The target is DNA protection during starvation protein, from bacteria: MTTNLIGLNTEQSQQLAASLNKLLANYHVFYMNTRGYHWNIKGKEFFELHAKFEEIYTDLQTKLDEVAERILTLGERPLHSFTSYLAETDIQEHTNATDGQSTMQGLVDGFNTLITQQRSVLALASETGDEGTASQMSDYIREQEKLIWMLNAWLQ

The starting binder is a nanobody (VHH): QVKLEESGGGLVQAGGSLRLSCAASGRTFSISLMGWFRQTPGKERELVAAIDEGGIPLHYADSVKGRFTISRDNAKSTVYLQMNSLKPEDTAVYYCAAILPGSSRIYWGPGTQVTVSS

Predicted structure:
């Protein structure tokens, strides 16, 4: 049984990195959708929503880098092309959303997709003995569950 | 932290003009979004106009299009609202608002009263 440079089983780390690479793809497509929301939002809620979408995609940008660097820490290679992201993602590109209801619903749907994949990664990380990845996923899940509650409160 | 202070409110006759100013102080740079809101008693606060850091207007309420102009002087950290062809329904407390980059926190001024008499 071989172990990588951080002392984890190599085959299990490869499986975990594949799961993290799917998460990375989901983050990138959701990030781009959220930038589109920021650019295209119109109407009487413009001021607060334009700013909220920027805050959210800025946080997504921070987290997608952290996910890619975790893949590298496991000794694996992060996906780094638009084609590979589109092939792996569970998130549909969301274009031409200009109103608060459709953009905010898009955020709820996107975060639910991220949380589902993060729970899958967390379970696999726990089986691998990778407490570092499990802790990272747990933090993201907790933050994003709170955000979903707040976004749904805005939606009604 | 950012502090906002409006000026230029007052009483004006219908058809008249008024120019509001909002000076920003504190950790000013680079305020990414500035705007004007208004509120009448018993109604929700309404966005009137918004402007980006480059001085490009991003939004006007339909009720003020063609009559109000938002502008910005970054050297003075000041945003303006030029209000022309004023109507009695423009009577409200006008609030300046600002947002810093990467945040959705809104900083508010204390407000200035505009009263348009018929």
């Amino acid at each position: 049984m071989t172990t990588n440079l951080i002392g984890l089983n190599t085959e299990q780390s490869q499986q975990l990195a594949a799961s993290l690479n799917k998460l990375l793809a989901n983050y990138h497509v959701f990030y781009m959708n959220t930038r589109g929301y920021h650019w295209n939002i119109k109407g009487k809620e413009f001021f607060e929503l334009h700013a909220k979408f920027e805050e959210i995609y800025t946080d997504l940008q921070t987290k997608l880098d952290e996910v890619a660097e975790r893949i590298l820490t496991l000794g694996e290679r992060p996906l780094h092309s638009f084609t590979s992201y589109l092939a792996e993602t569970d998130i549909q590109e969301h274009t031409n959303a200009t109103d608060g209801q459709s953009t905010m619903q898009g955020l709820v749907d996107g975060f639910n997709t991220l949380i589902t994949q993060q729970r899958s990664v967390l379970a696999l990380a726990s089986e691998t003995g990778d407490e570092g990845t499990a802790s990272q996923m747990s933090d993201y899940i907790r933050e994003q569950e709170k955000l979903i509650w707040m976004l749904n409160a805005w939606l009604q | 932290q950012v502090k906002l202070e409006e000026s230029g409110g007052g009483l004006v006759q219908a058809g008249g003009s008024l120019r509001l100013s909002c000076a920003a102080s504190g950790r000013t740079f680079s305020i990414s979004l500035m705007g004007w809101f208004r509120q009448t008693p018993g109604k929700e606060r309404e966005l009137v106009a918004a402007i980006d850091e480059g001085g490009i207007p991003l939004h006007y309420a339909d009720s003020v299009k063609g009559r109000f102009t938002i502008s910005r002087d970054n050297a003075k950290s000041t945003v303006y609202l030029q209000m022309n062809s004023l109507k009695p329904e423009d009577t409200a407390v006008y609030y300046c608002a600002a947002i810093l980059p990467g945040s959705s926190r809104i900083y508010w001024g204390p407000g200035t009263q505009v009263t348009v008499s018929s």

The site is mostly helical. Target F46 and F47 nestle among the nanobody's CDR loops and framework, while CDR3 reaches target A51, K52 and E55. Numbering is sequential along each chain and follows no antibody scheme. All structures and changes in binding here are computed, not measured. Each mutant is built from, and compared with, the parent sequence, meaning the best design so far.

## Mutant 1

Binder G102 grazes target E54, E55 and T58, and binder I106 rests on target F47. Is this binder improved by G to Y at position 102 and I to V at position 106?

Result: It appears not; predicted binding worsens greatly. No reliable pose emerges, so contacts cannot explain the loss.

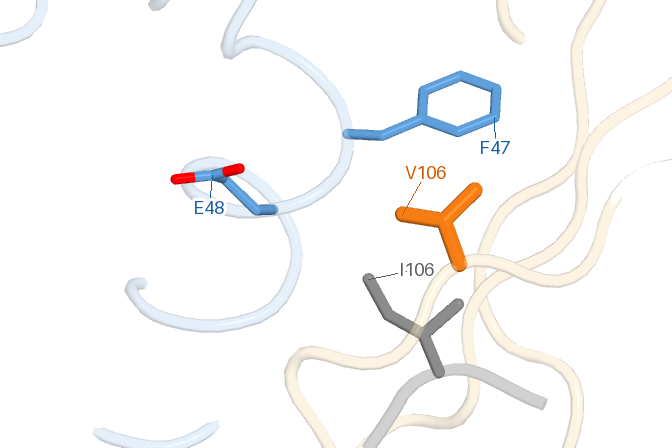
I to V at position 106, with the old side chain gray, the new one orange and target F47 and E48 blue. In every panel, a dashed line is a polar contact in that particular model; the text counts only contacts that most of the models share.

## Mutant 2

Binder S104 touches target A51 and hydrogen-bonds to K52 and E55, while binder G102 makes only light contact. Could you check whether G to A at position 102 and S to P at position 104 give the target a stronger partner?

Result: No, a far weaker one is predicted, with no dependable pose. Proline lacks serine's hydroxyl and backbone NH, which may contribute.

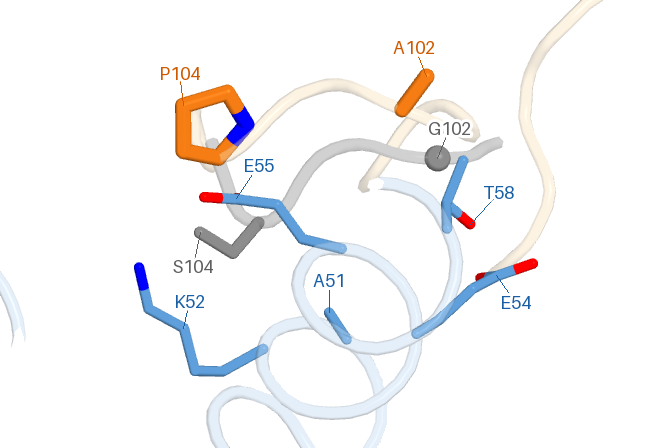
S to P at position 104 and G to A at position 102, overlaid on the parent pose beside target K52, E54 and E55.

## Mutant 3

Binder A97 lies against target F47, and binder S103 skims target A51 and E55. What do A to F at position 97 and S to D at position 103 mean for target engagement?

Result: Much weaker engagement is predicted, and the placement is uncertain. Phenylalanine may crowd target F47, or aspartate may repel target E55.

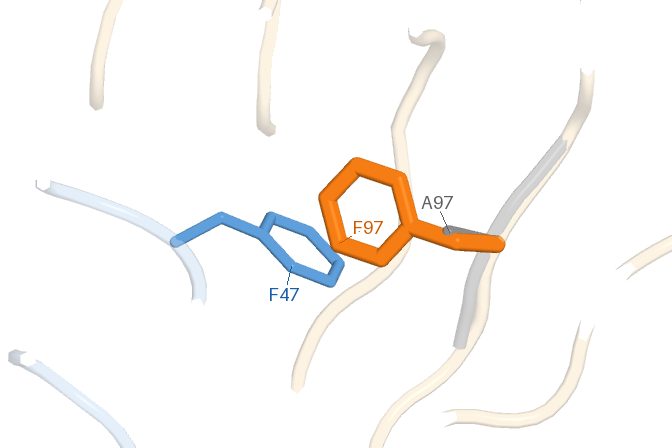
A to F at position 97, overlaid on the parent pose beside target F47.

## Mutant 4

Binder A97 contacts target F47, which binder A98 only brushes. How do A to I at position 97 and A to M at position 98 affect the bound state?

Result: The modelled bound state is greatly destabilised and has no clear geometry. There may be too little room for the larger pair.

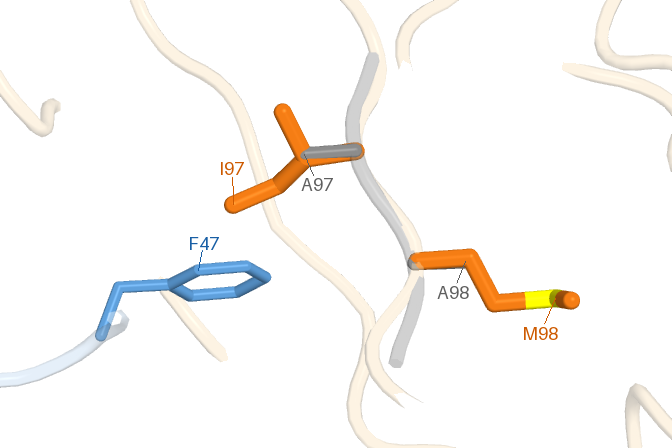
A to I at position 97 and A to M at position 98, overlaid on the parent pose beside target F47.

## Mutant 5

Binder A97 and I106 both press on target F47. What is the effect of A to T at position 97 and I to M at position 106?

Result: Unfavourable: predicted binding suffers badly, and the pose is unresolved. Reshaping both side chains may spoil the fit around that ring.

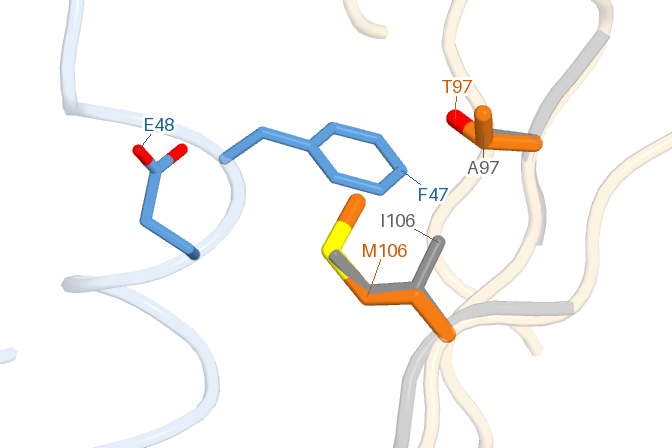
I to M at position 106 and A to T at position 97, overlaid on the parent pose beside target F47 and E48.

## Mutant 6

Binder L58 leans on target F46, and binder G102 skims target E54, E55 and T58. Is this binder improved by L to P at position 58 and G to S at position 102?

Result: It appears not; computed binding worsens sharply, without a trustworthy pose. Proline might distort the strand facing target F46.

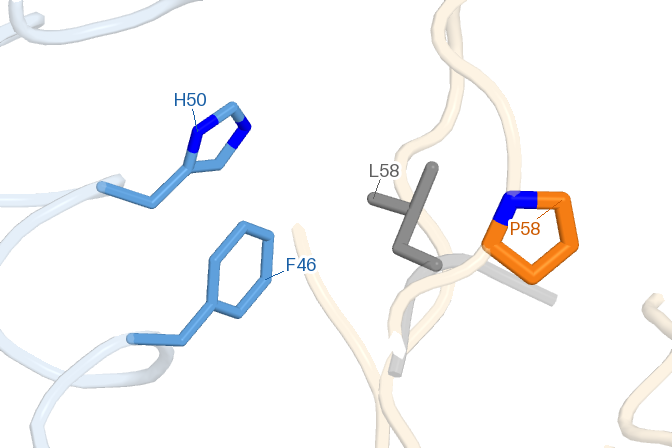
L to P at position 58, near target F46 and H50.

## Mutant 7

Binder A50 touches target F46 and F47, and binder I99 touches target F47 and A51. Do A to Y at position 50 and I to P at position 99 give the target a stronger partner?

Result: No, a much weaker one is expected, with no settled placement. Tyrosine could crowd the target's rings, or proline could bend CDR3.

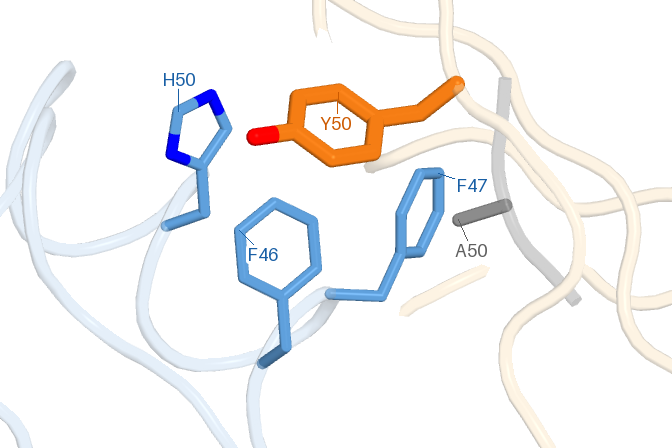
A to Y at position 50, near target F46, F47 and H50.

## Mutant 8

Binder I99 meets target F47 and A51, and binder S104 hydrogen-bonds to target K52 and E55. What do I to T at position 99 and S to G at position 104 mean for engagement?

Result: Weaker engagement is predicted. Binder T99 keeps isoleucine's partners and binder L58 gains target H50, but glycine loses serine's hydrogen bonds, a plausible cause of the decline.

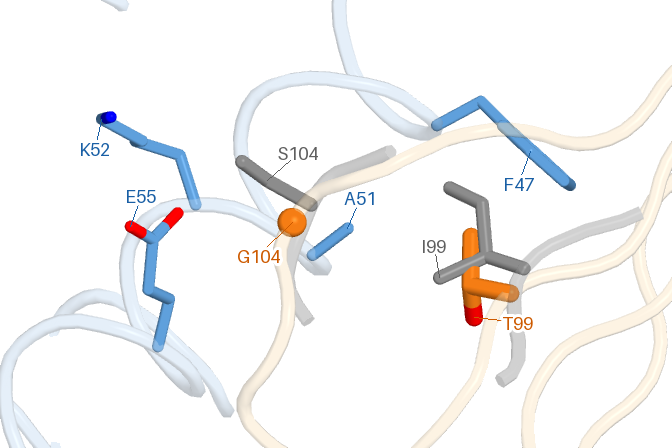
S to G at position 104 and I to T at position 99, near target F47, A51, K52 and E55.

## Mutant 9

Binder L58 rests on target F46, while binder R105 has no lasting target contact. How do L to R at position 58 and R to H at position 105 affect the bound state?

Result: The modelled bound state is stabilised, and this mutant becomes the parent sequence. Binder R58 keeps target F46 and hydrogen-bonds to the backbone of target W39, while binder H105 stays uninvolved. Binder L33 now reaches target F46, and binder H59 hydrogen-bonds to the backbone of target G43. Arginine plausibly suits this spot because its stem covers a ring while its tip donates hydrogen bonds, though neither mutation is tested alone.

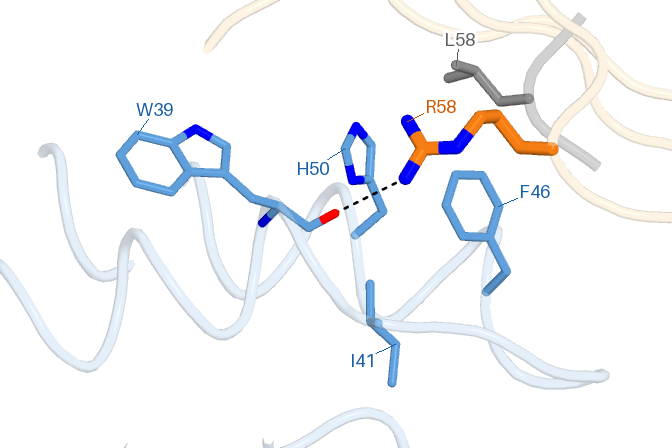
L to R at position 58, near target W39, I41, F46 and H50.

## Mutant 10

Binder L33 contacts target F46, F47 and H50, and binder G102 grazes target E54 and E55. What is the effect of L to T at position 33 and G to Y at position 102?

Result: Unfavourable: predicted binding suffers greatly, leaving no reliable pose. The shorter, more polar threonine may cover the aromatic patch poorly, and tyrosine may also interfere.

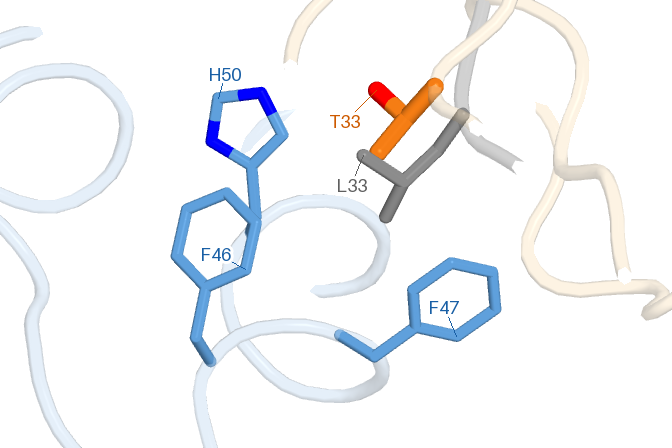
L to T at position 33, near target F46, F47 and H50.

## Mutant 11

Binder P101 brushes target E54, and binder S103 skims target A51 and E55. Is this binder improved by P to K at position 101 and S to K at position 103?

Result: It appears so; predicted binding improves, and both mutations join the parent sequence. Binder K101 lies against target E54 and forms a salt bridge with it, and the backbone of binder G102 hydrogen-bonds to the same glutamate. Binder K103 remains peripheral, and binder S104 slips off target A51. Positive charge probably complements this acidic stretch, and removing proline may let the loop adjust.

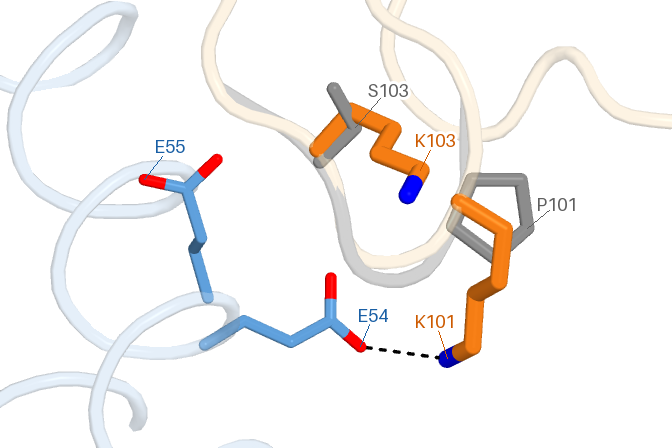
S to K at position 103 and P to K at position 101, near target E54 and E55.

## Mutant 12

Binder A97 touches target F47, and the backbone of binder G102 hydrogen-bonds to target E54. Do A to P at position 97 and G to L at position 102 give the target a stronger partner?

Result: No, a weaker one is predicted. Both contacts survive, leucine adds packing against target E54, and binder S104 regains target A51. However, binder L33, A50 and H59 lose target H50, F47 and F46 respectively, suggesting a looser fit at the aromatic patch.

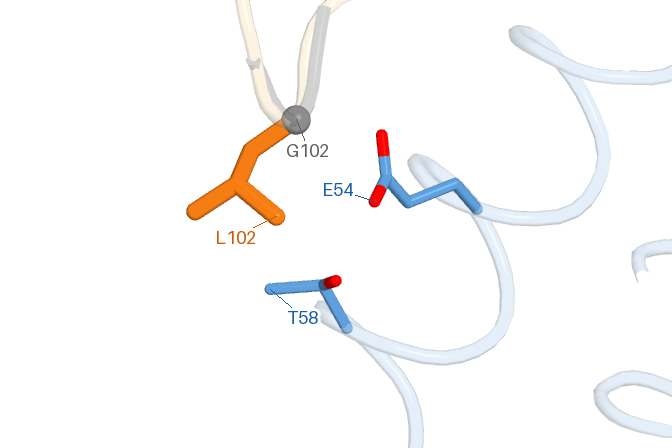
G to L at position 102, near target E54 and T58.

## Mutant 13

Binder I106 presses on target F47, which binder A98 hardly reaches. What do A to F at position 98 and I to L at position 106 mean for engagement?

Result: Much weaker engagement is predicted, although both positions keep their contacts. Binder H59 trades target F46 for K44, and binder S104 regains target A51 but loses its backbone hydrogen bond to target E55. CDR3 may be strained, but these changes only partly explain so large a loss.

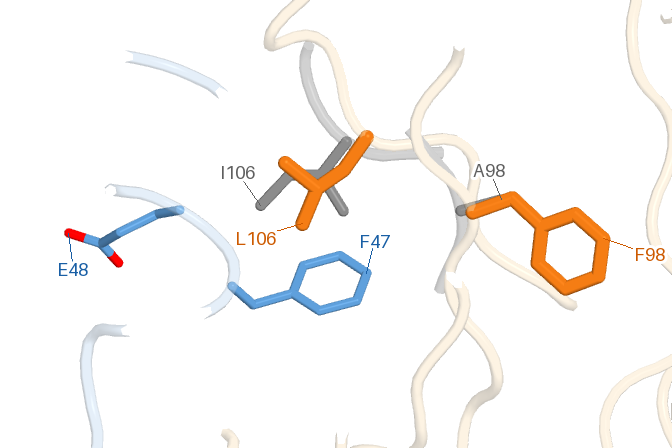
I to L at position 106 and A to F at position 98, near target F47 and E48.

## Mutant 14

Binder H59 touches target G43 and F46 and hydrogen-bonds to the G43 backbone. Binder K103 grazes target A51 and E55. How do H to W at position 59 and K to H at position 103 affect the bound state?

Result: The modelled bound state is destabilised. Both positions keep their contacts, tryptophan adds target K44, and binder S104 regains target A51, so contacts do not explain the decline. Less positive charge near target E55 may matter.

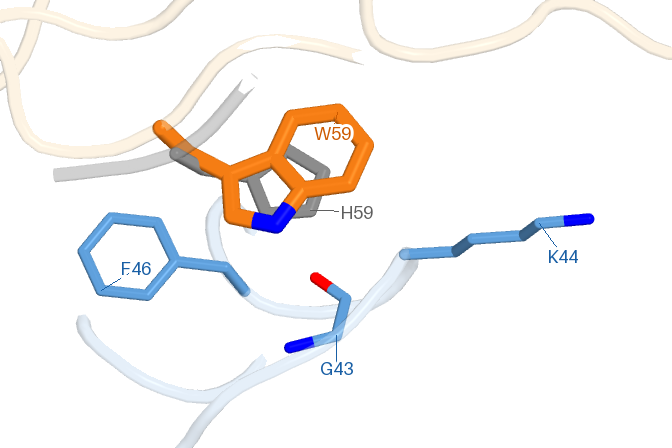
H to W at position 59, near target G43, K44 and F46.

## Mutant 15

Binder A50 sits against target F46 and F47, and binder G102 offers a backbone hydrogen bond to target E54. What is the effect of A to D at position 50 and G to L at position 102?

Result: Unfavourable: computed binding suffers severely, and no clear pose remains. Since mutant 12 holds a pose with the same leucine, suspicion falls on burying aspartate's charge against nonpolar rings.

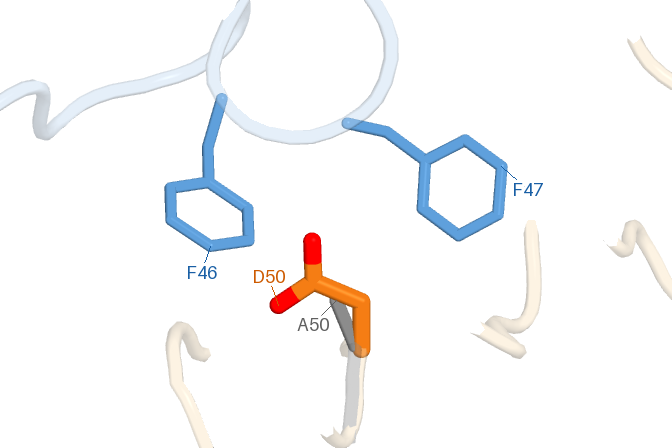
A to D at position 50, overlaid on the parent pose beside target F46 and F47.

## Mutant 16

Binder L33 covers target F46, F47 and H50, and binder S104 hydrogen-bonds to target K52 and E55. Is this binder improved by L to S at position 33 and S to L at position 104?

Result: It appears not; predicted binding worsens greatly. The nanobody shifts, with its S33 only skimming target F47 and A51, and its L104 meeting target K52, M104, M150 and W154. Hydrogen bonds to target G43, K52, E54 and E55 disappear. The new packing apparently cannot replace these bonds and the lost aromatic cover.

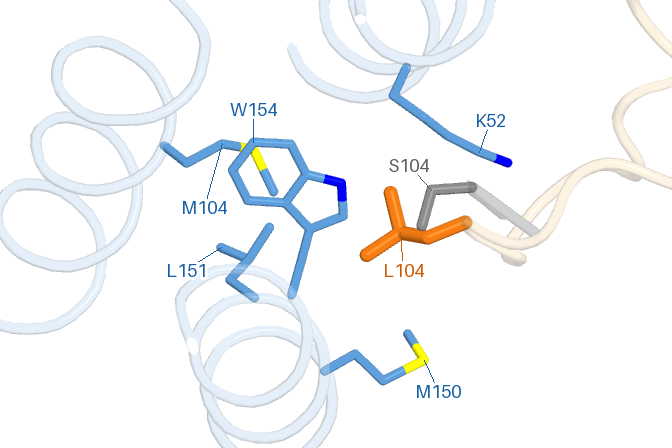
S to L at position 104, with the parent overlaid on the new pose near target K52, M104, M150, L151 and W154.

## Mutant 17

Binder F29 has no persistent target contact, and binder I99 touches target F47 and A51. Do F to S at position 29 and I to T at position 99 give the target a stronger partner?

Result: Yes, a stronger partner is predicted, and both mutations are kept. Binder T99 retains target F47 and A51, binder S29 stays uninvolved, and binder I106 gains target E48. The contacts do not reveal which mutation helps. Threonine's acceptance here suggests that mutant 8 suffers mainly from losing binder S104.

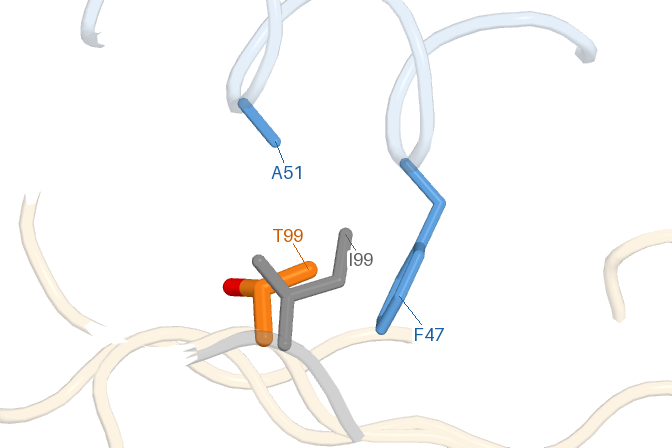
I to T at position 99, near target F47 and A51.

## The resulting design

Mutant 17 is the best overall and is predicted to bind far better than the start. It carries the new residues S29, R58, T99, K101, K103 and H105.

Its sequence is: QVKLEESGGGLVQAGGSLRLSCAASGRTSSISLMGWFRQTPGKERELVAAIDEGGIPRHYADSVKGRFTISRDNAKSTVYLQMNSLKPEDTAVYYCAATLKGKSHIYWGPGTQVTVSS

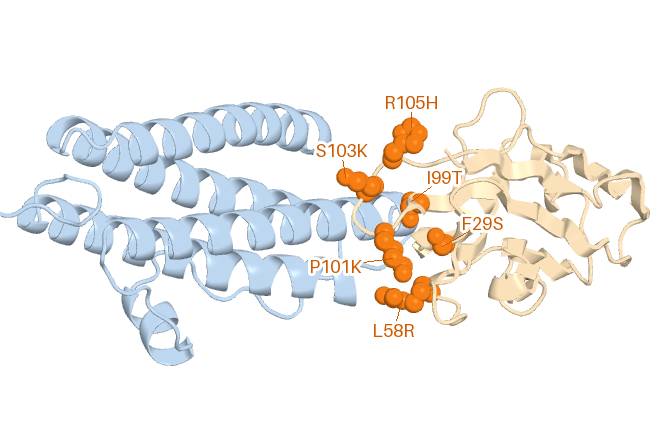
The final complex, with the target pale blue, the binder pale orange and side chains that differ from the start as orange spheres.

## What does this target want from a binder?

The predictions favour a snug, largely nonpolar cradle for target F46 and F47, made from binder L33, F37, L47 and I106, small alanines at positions 50 and 97, and threonine or isoleucine at 99.

Around it they favour hydrogen bonds: binder R58 and H59 to the target backbone at W39 and G43, the backbone of binder G102 to target E54, and binder S104 to target K52 and E55. Lysines at binder positions 101 and 103 are favoured as a pair near the target's glutamates, although the salt bridge is not among the final design's steady contacts.

Within the binder, the predictions discourage bulk or charge at 50, larger residues at 97 and 98, small polar residues at 33, proline at 58 or 99, and replacing G102, S104 or I106. Because every mutant carries paired mutations, each of these single-position lessons remains an inference.